The target is the minor capsid protein from Enterobacteriaceae.

Target sequence: MALLSDVQKTIRTSLNNIMPIRKAMNIQAGKDLFILVSVNQTYSPTNFGTQRQTGTFDFQFLLVPEPSVQLPADTFGTIFEYFRTNTIKEFKDNNVTLLSYEFQDSEQVTDPTTGYQSLSFAINIVATQKP

Starting minibinder: SEYFILRIKSKYKDRLRNYLLEYAERNGVPYSFLMIRLSKGIYEFTIYFDENLSEREKRRHRRIIERYWRRLN

Modelled complex:
């Protein structure tokens, strides 16, 4: 289970360390910023005699601030840019080669009755690893 | 350059995605790529080269990939 474990650990650790969002949410050190709602995975057969393991992973994340906190409108943009500039490198550091990624289904909502906010998004990742 | 961008009609998104995945596996994974849906009909692909590639290697890969992309458009 090395590939899924490495991918999941890397993405969770990386995203939870996005300092501008942690500051905007006034979140305590060590506390997770994101809730991982679901993970779906599909493994491809190893081809070409390369001994590589390749998988497709769909992660669903949820960000729920404290009731008094307003998420900036560019919060998803900040997450996206952080992933592009930091998270990709962190995959390499954890022995995972990221082949492709796609952010999907971004939604930031405010409950009209309570004013409470949430941000959800999905990430599709194709990654590979030598055994 | 460290990356380049391709835009494509949504109906060709899966073809380009599959090509980039297969090309990368065949060529020692010279890049990773990001897909963003810009609109209902358009996807944007950003292809980031491995930092260890030479500029000559980056240009070769880019030329090959752009040739395929042009055939789709």
């Amino acid at each position: 289970m090395a590939l899924l474990s490495d991918v999941q650990k890397t993405i969770r650790t990386s995203l939870n360390n996005i300092m501008p969002i942690r500051k905007a949410m006034n979140i305590q050190a060590g506390k997770d910023l994101f809730i991982l709602v679901s993970v779906n995975q599909t493994y491809s057969p190893t081809n070409f005699g390369t001994q590589r393991q390749t998988g497709t992973f769909d992660f669903q994340f949820l960000l729920v601030p404290e009731p008094s906190v307003q998420l900036p409108a560019d919060t998803f943009g900040t997450i996206f840019e952080y992933f592009r500039t930091n998270t990709i490198k962190e995959f390499k550091d954890n022995n995972v080669t990221l082949l492709s990624y796609e952010f999907q289904d971004s939604e930031q909502v405010t409950d009209p009755t309570t004013g409470y906010q949430s941000l959800s998004f999905a990430i599709n990742i194709v990654a590979t690893q030598k055994p | 350059s460290e990356y380049f961008i391709l835009r494509i009609k949504s109906k060709y998104k899966d073809r380009l995605r599959n090509y980039l995945l297969e090309y990368a596996e065949r060529n020692g994974v010279p890049y990773s790529f990001l897909m963003i849906r810009l609109s209902k009909g358009i996807y944007e692909f950003t292809i980031y080269f491995d930092e260890n590639l030479s500029e000559r290697e980056k240009r070769r890969h880019r030329r090959i990939i752009e040739r395929y992309w042009r055939r789709l458009n």

Nothing here is measured in a lab: the structures are predictions, and each effect is judged by a computed score.

## Round 1: F33M

Q: The starting design is our first reference. Its F33, in strand 2, forms backbone hydrogen bonds with target L99 and Y101 and rests against L99 and S100. What does the swap F33M do?

A: Predicted affinity hardly moves, so the reference stays. Methionine keeps both bonds and the contact with target S100, though not the packing against L99.

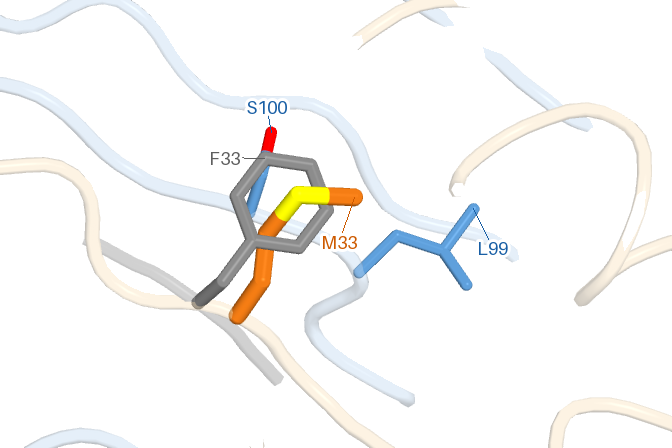
F33M beside target L99 and S100, with the old side chain gray, the new one orange and target residues blue. These views use one predicted model apiece and draw its polar contacts as dashes; a bond that most other predictions lack is treated as absent in the text.

## Round 2: A24L and F33V

Q: Binder A24, in helix 1, grazes target L99, which F33 also contacts. How does A24L with F33V fare?

A: The modelled interface deteriorates. The binder cannot be placed reliably, so there are no contacts to tell us which swap is responsible.

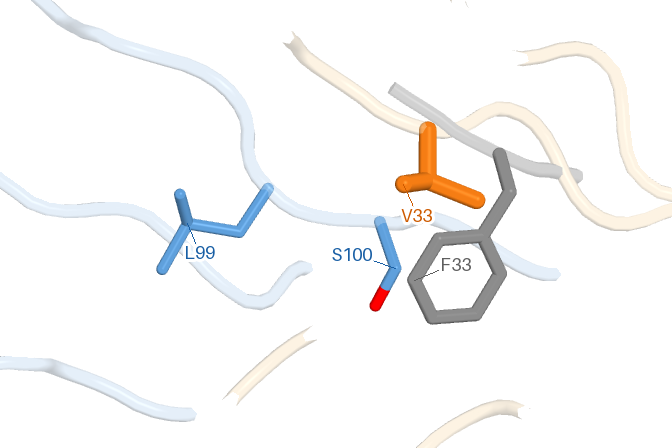
F33V with target L99 and S100.

## Round 3: F33Y and M35R

Q: Binder F33 lies against target L99 and S100, while M35 bonds to the backbone of target Y101 and touches E102. What follows from F33Y plus M35R?

A: The predicted effect is negative. Arginine near a glutamate may look attractive, but no dependable pose emerges, and the cause remains open.

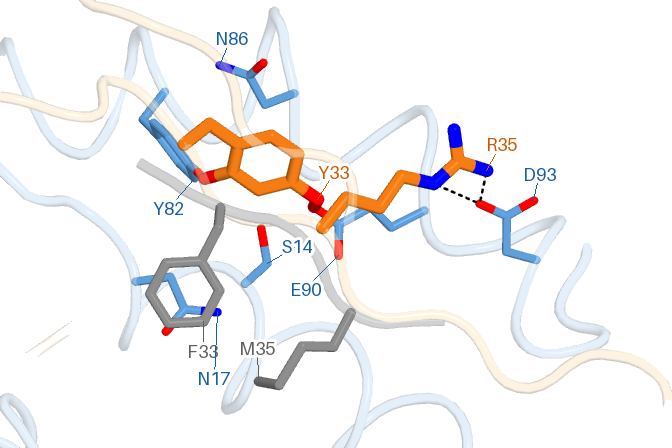
F33Y and M35R, with the old binder overlaid on the new pose, near target S14, N17, Y82, N86, E90 and D93.

## Round 4: R17K and S32T

Q: The binder's helix residue R17 brushes target T56, N124 and V126, and its strand residue S32 brushes target I88, L98 and L99. What do R17K and S32T do together?

A: Predicted affinity increases sharply, and this becomes the reference. Binder T32 hydrogen-bonds to the backbone of target L98 and nestles against L98 and Y101, while binder K17 makes only light contacts. Threonine's preference for strands may help, but neither swap is tested alone.

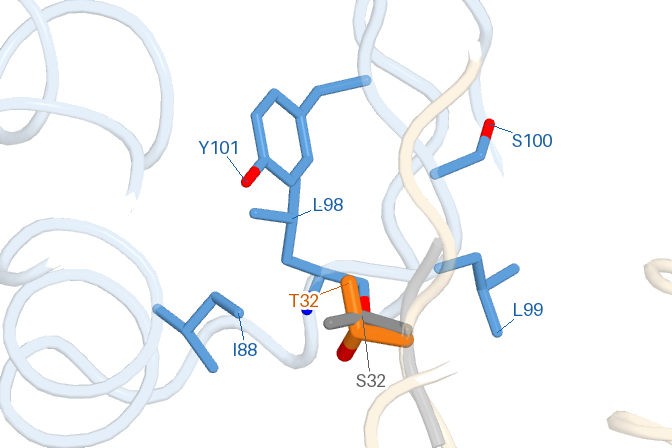
S32T among target I88, L98, L99, S100 and Y101.

## Round 5: M35I

Q: Binder M35 pairs with the backbone of target Y101 and leans on E102. Does M35I matter?

A: The modelled interface improves, and the swap is kept. Isoleucine makes the same contacts, while binder K17 gains a salt bridge to target E102 and a hydrogen bond to N124. A beta-branched side chain plausibly steadies the strand.

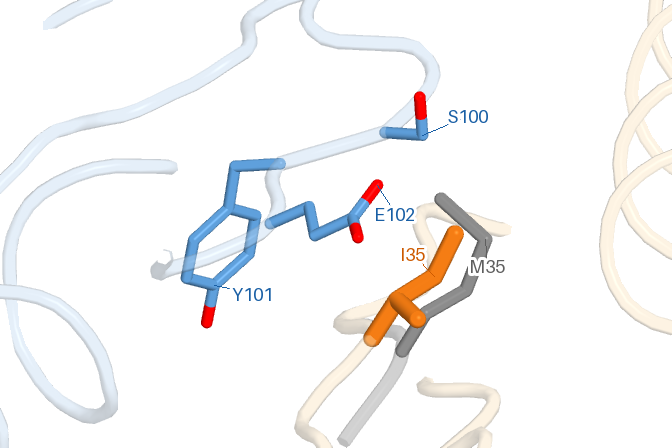
M35I with target S100, Y101 and E102.

## Round 6: Y43R

Q: In the binder's third strand, Y43 only just reaches target E102. What comes of Y43R?

A: The two designs are level by the score, so tyrosine stays. The arginine finds no lasting partner, and a new salt bridge from binder R37 to target D105 brings no evident benefit.

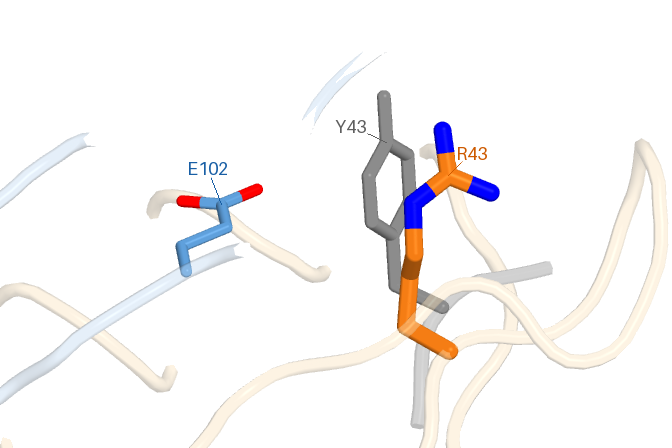
Y43R near target E102.

## Round 7: A24T and V29Y

Q: Binder A24 skims target L99, and the binder's loop residue V29 sits against target T97 and L99. What about A24T with V29Y?

A: The pair is predicted to strengthen binding and joins the reference. Y29 keeps valine's contacts, reaches target R52 and T128, and hydrogen-bonds to R52. Elsewhere, binder D50 gains a salt bridge to target K92, and binder K17 loses its bridge to target E102. Since T24 still only skims the target, the larger ring is the likelier contributor, though it is not isolated here.

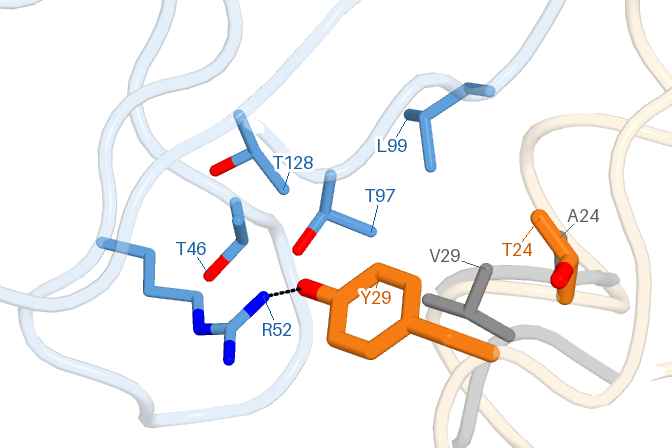
V29Y and A24T with target T46, R52, T97, L99 and T128.

## Round 8: L34P

Q: L34, in the binder's second strand, contacts target F80, R84 and Y101. How does L34P compare?

A: It is superior by the score and is carried forward. Proline touches only target Y101, and the binder loses some packing through T32 and Y48. However, binder E25 now meets target N47 and bonds to its backbone, and the binder's F33 backbone bonds to target S100. Proline often disrupts strands, but here its rigidity may settle the binder in a more favorable position.

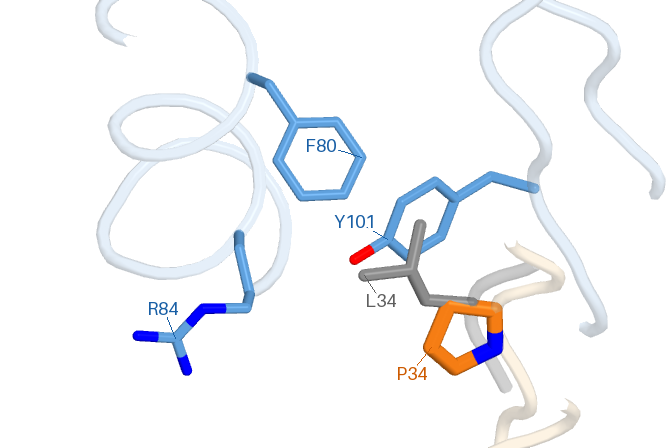
L34P with target F80, R84 and Y101.

## Round 9: F33L

Q: Binder F33 now lies against target L99 and S100, with its backbone bonded to both. What is the effect of F33L?

A: Predicted affinity decreases steeply, and F33 stays. Leucine still pairs with the target strand but no longer packs against L99, and binder E25 loses its packing against target N47. Methionine gave up the same L99 contact harmlessly in an earlier reference, so side-chain shape or the changed surroundings may matter.

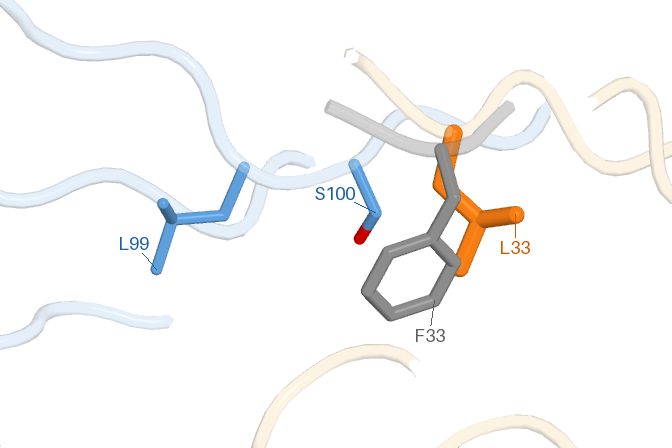
F33L beside target L99 and S100.

## Round 10: I35S

Q: Binder I35 shares a backbone bond with target Y101 and presses against E102. Where does I35S lead?

A: The predicted effect is strongly negative. Serine keeps the bond but loses the packing. Binder L21 also parts from target L99, and binder E25 from target N47, suggesting that nonpolar bulk here helps seat the helix too.

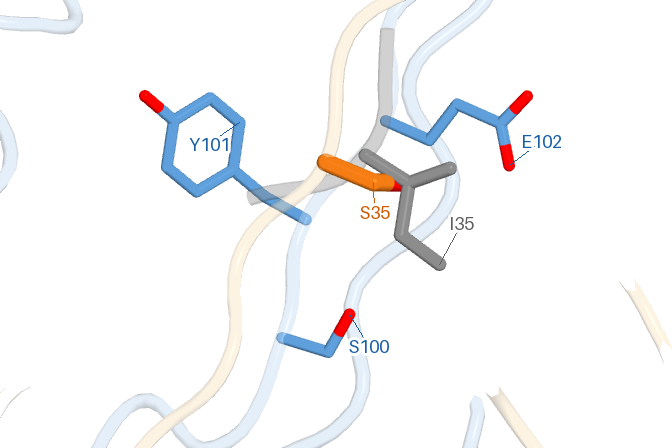
I35S with target S100, Y101 and E102.

## Round 11: Y29F and F33A

Q: Binder Y29 covers target R52, T97, L99 and T128, and binder F33 covers target L99 and S100. What happens with Y29F plus F33A?

A: The modelled interface deteriorates badly. F29 retains the packing and adds target F48, whereas A33 keeps only a backbone bond to target L99. Binder E25 lets go of target N47. Losing the ring at 33 is the more plausible cause, though the swaps are not separated.

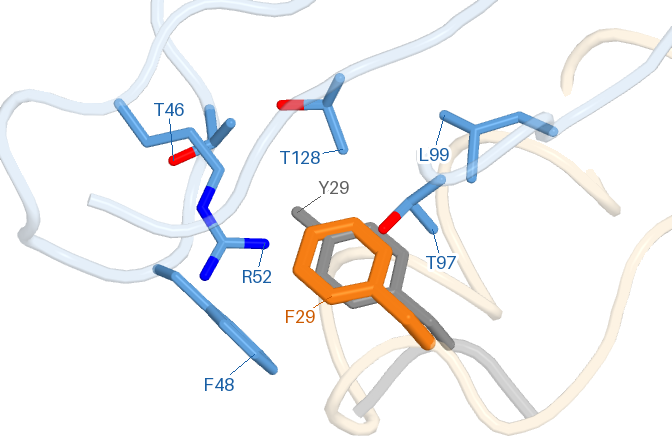
Y29F among target T46, F48, R52, T97, L99 and T128.

## Round 12: L21A and P34K

Q: The binder's helix residue L21 rests on target L99 and V126, and its P34 on target Y101. How do L21A and P34K fare together?

A: They are predicted to weaken binding greatly, and no trustworthy pose remains. Either a smaller hydrophobic contact or the loss of proline's constraint could be responsible.

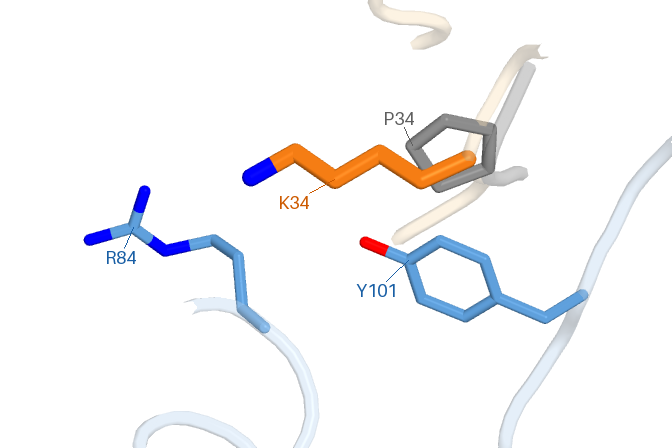
P34K with target R84 and Y101.

## Round 13: Y29I

Q: Binder Y29 spans target R52, T97, L99 and T128. What does Y29I change?

A: The variant is far inferior by the score. Isoleucine misses target T128, and binder E25 loses its hold on target N47. This patch seems to need the reach of an aromatic ring.

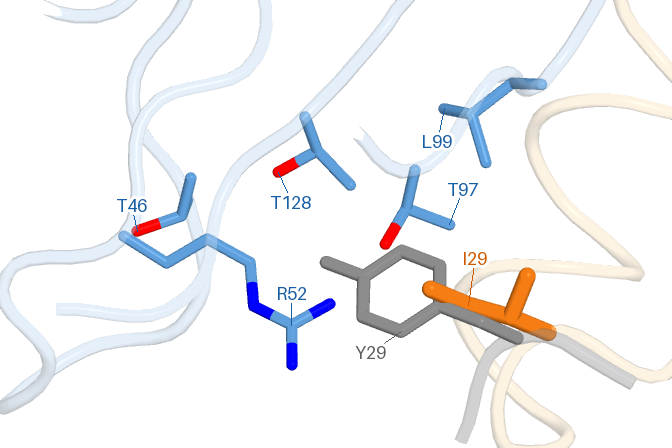
Y29I with target T46, R52, T97, L99 and T128.

## Round 14: K13R

Q: K13, on the binder's helix, forms a salt bridge with target E102. Does K13R make a difference?

A: The predicted effect is neutral, and lysine remains. Arginine forms the same bridge, so either positive side chain appears to serve.

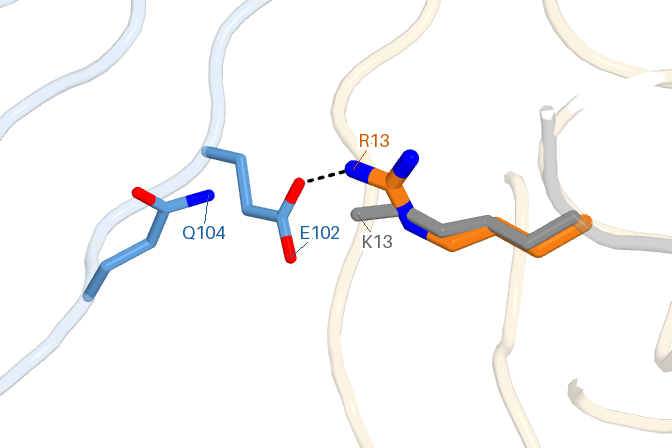
K13R near target E102 and Q104.

## Round 15: I36K

Q: In strand 2, binder I36 touches target F80. What does I36K bring?

A: Predicted affinity is essentially unchanged, and the reference stands. Lysine also lies against target F80, probably through the hydrocarbon part of its side chain.

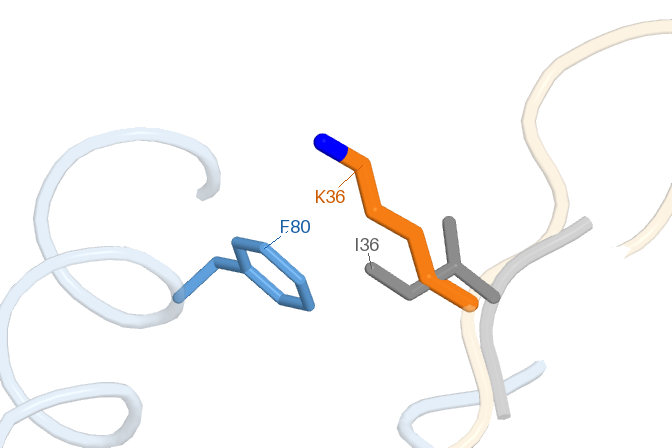
I36K beside target F80.

## Round 16: K13R and Y43R

Q: Binder K13 bridges to target E102, which binder Y43 grazes. What if K13R and Y43R are combined?

A: Predicted affinity decreases, although each swap was neutral when tried alone. Both arginines bridge to target E102 and binder D50 bridges to target K92, but binder E25 loses its packing against target N47. Crowding two arginines around one glutamate may shift the binder unfavorably.

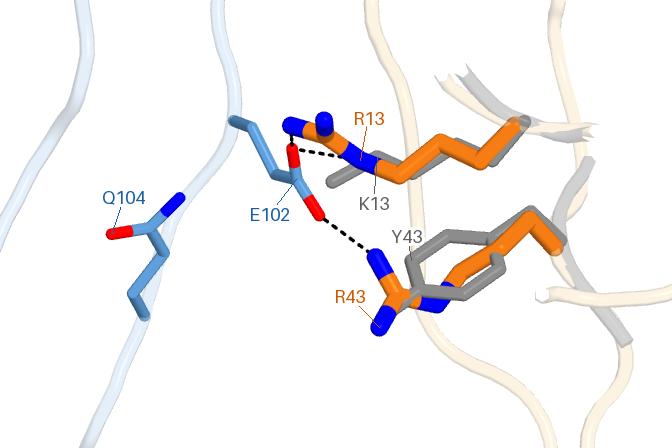
K13R and Y43R with target E102 and Q104.

## What the target wants

The best design is the reference from round 8, carrying R17K, A24T, V29Y, S32T, L34P and M35I. Its predicted affinity is far above that of the start.

Final sequence: SEYFILRIKSKYKDRLKNYLLEYTERNGYPYTFPIIRLSKGIYEFTIYFDENLSEREKRRHRRIIERYWRRLN

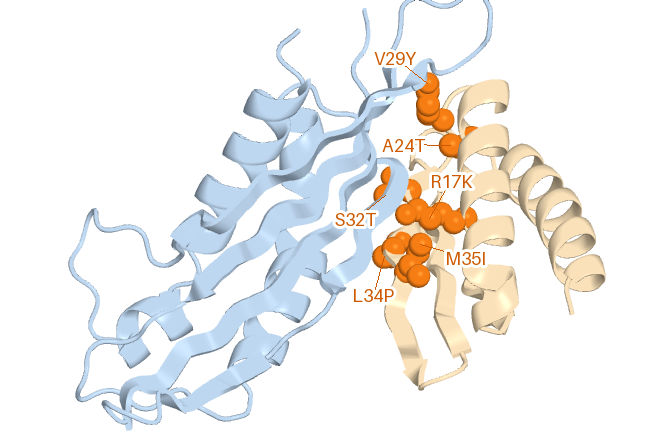
The final complex, with the target pale blue, the binder pale orange and side chains that differ from the start as orange spheres.

The predictions favor a binder strand paired along target L98 to E102, with phenylalanine at binder position 33, proline at 34 and isoleucine at 35. They also favor threonine at 32 together with lysine at 17, and an aromatic ring at 29 reaching across target R52, T97, L99 and T128. On the helix, the favored design sets L21 against target L99 and V126, E25 against target N47, and a positive residue at 13 beside target E102.

Binder positions 36 and 43 each tolerate a positive side chain. The models argue against leucine at 33, serine at 35, isoleucine at 29, and arginines at both 13 and 43. Small residues at 21 or 33 also look risky, though they appear only in combined swaps.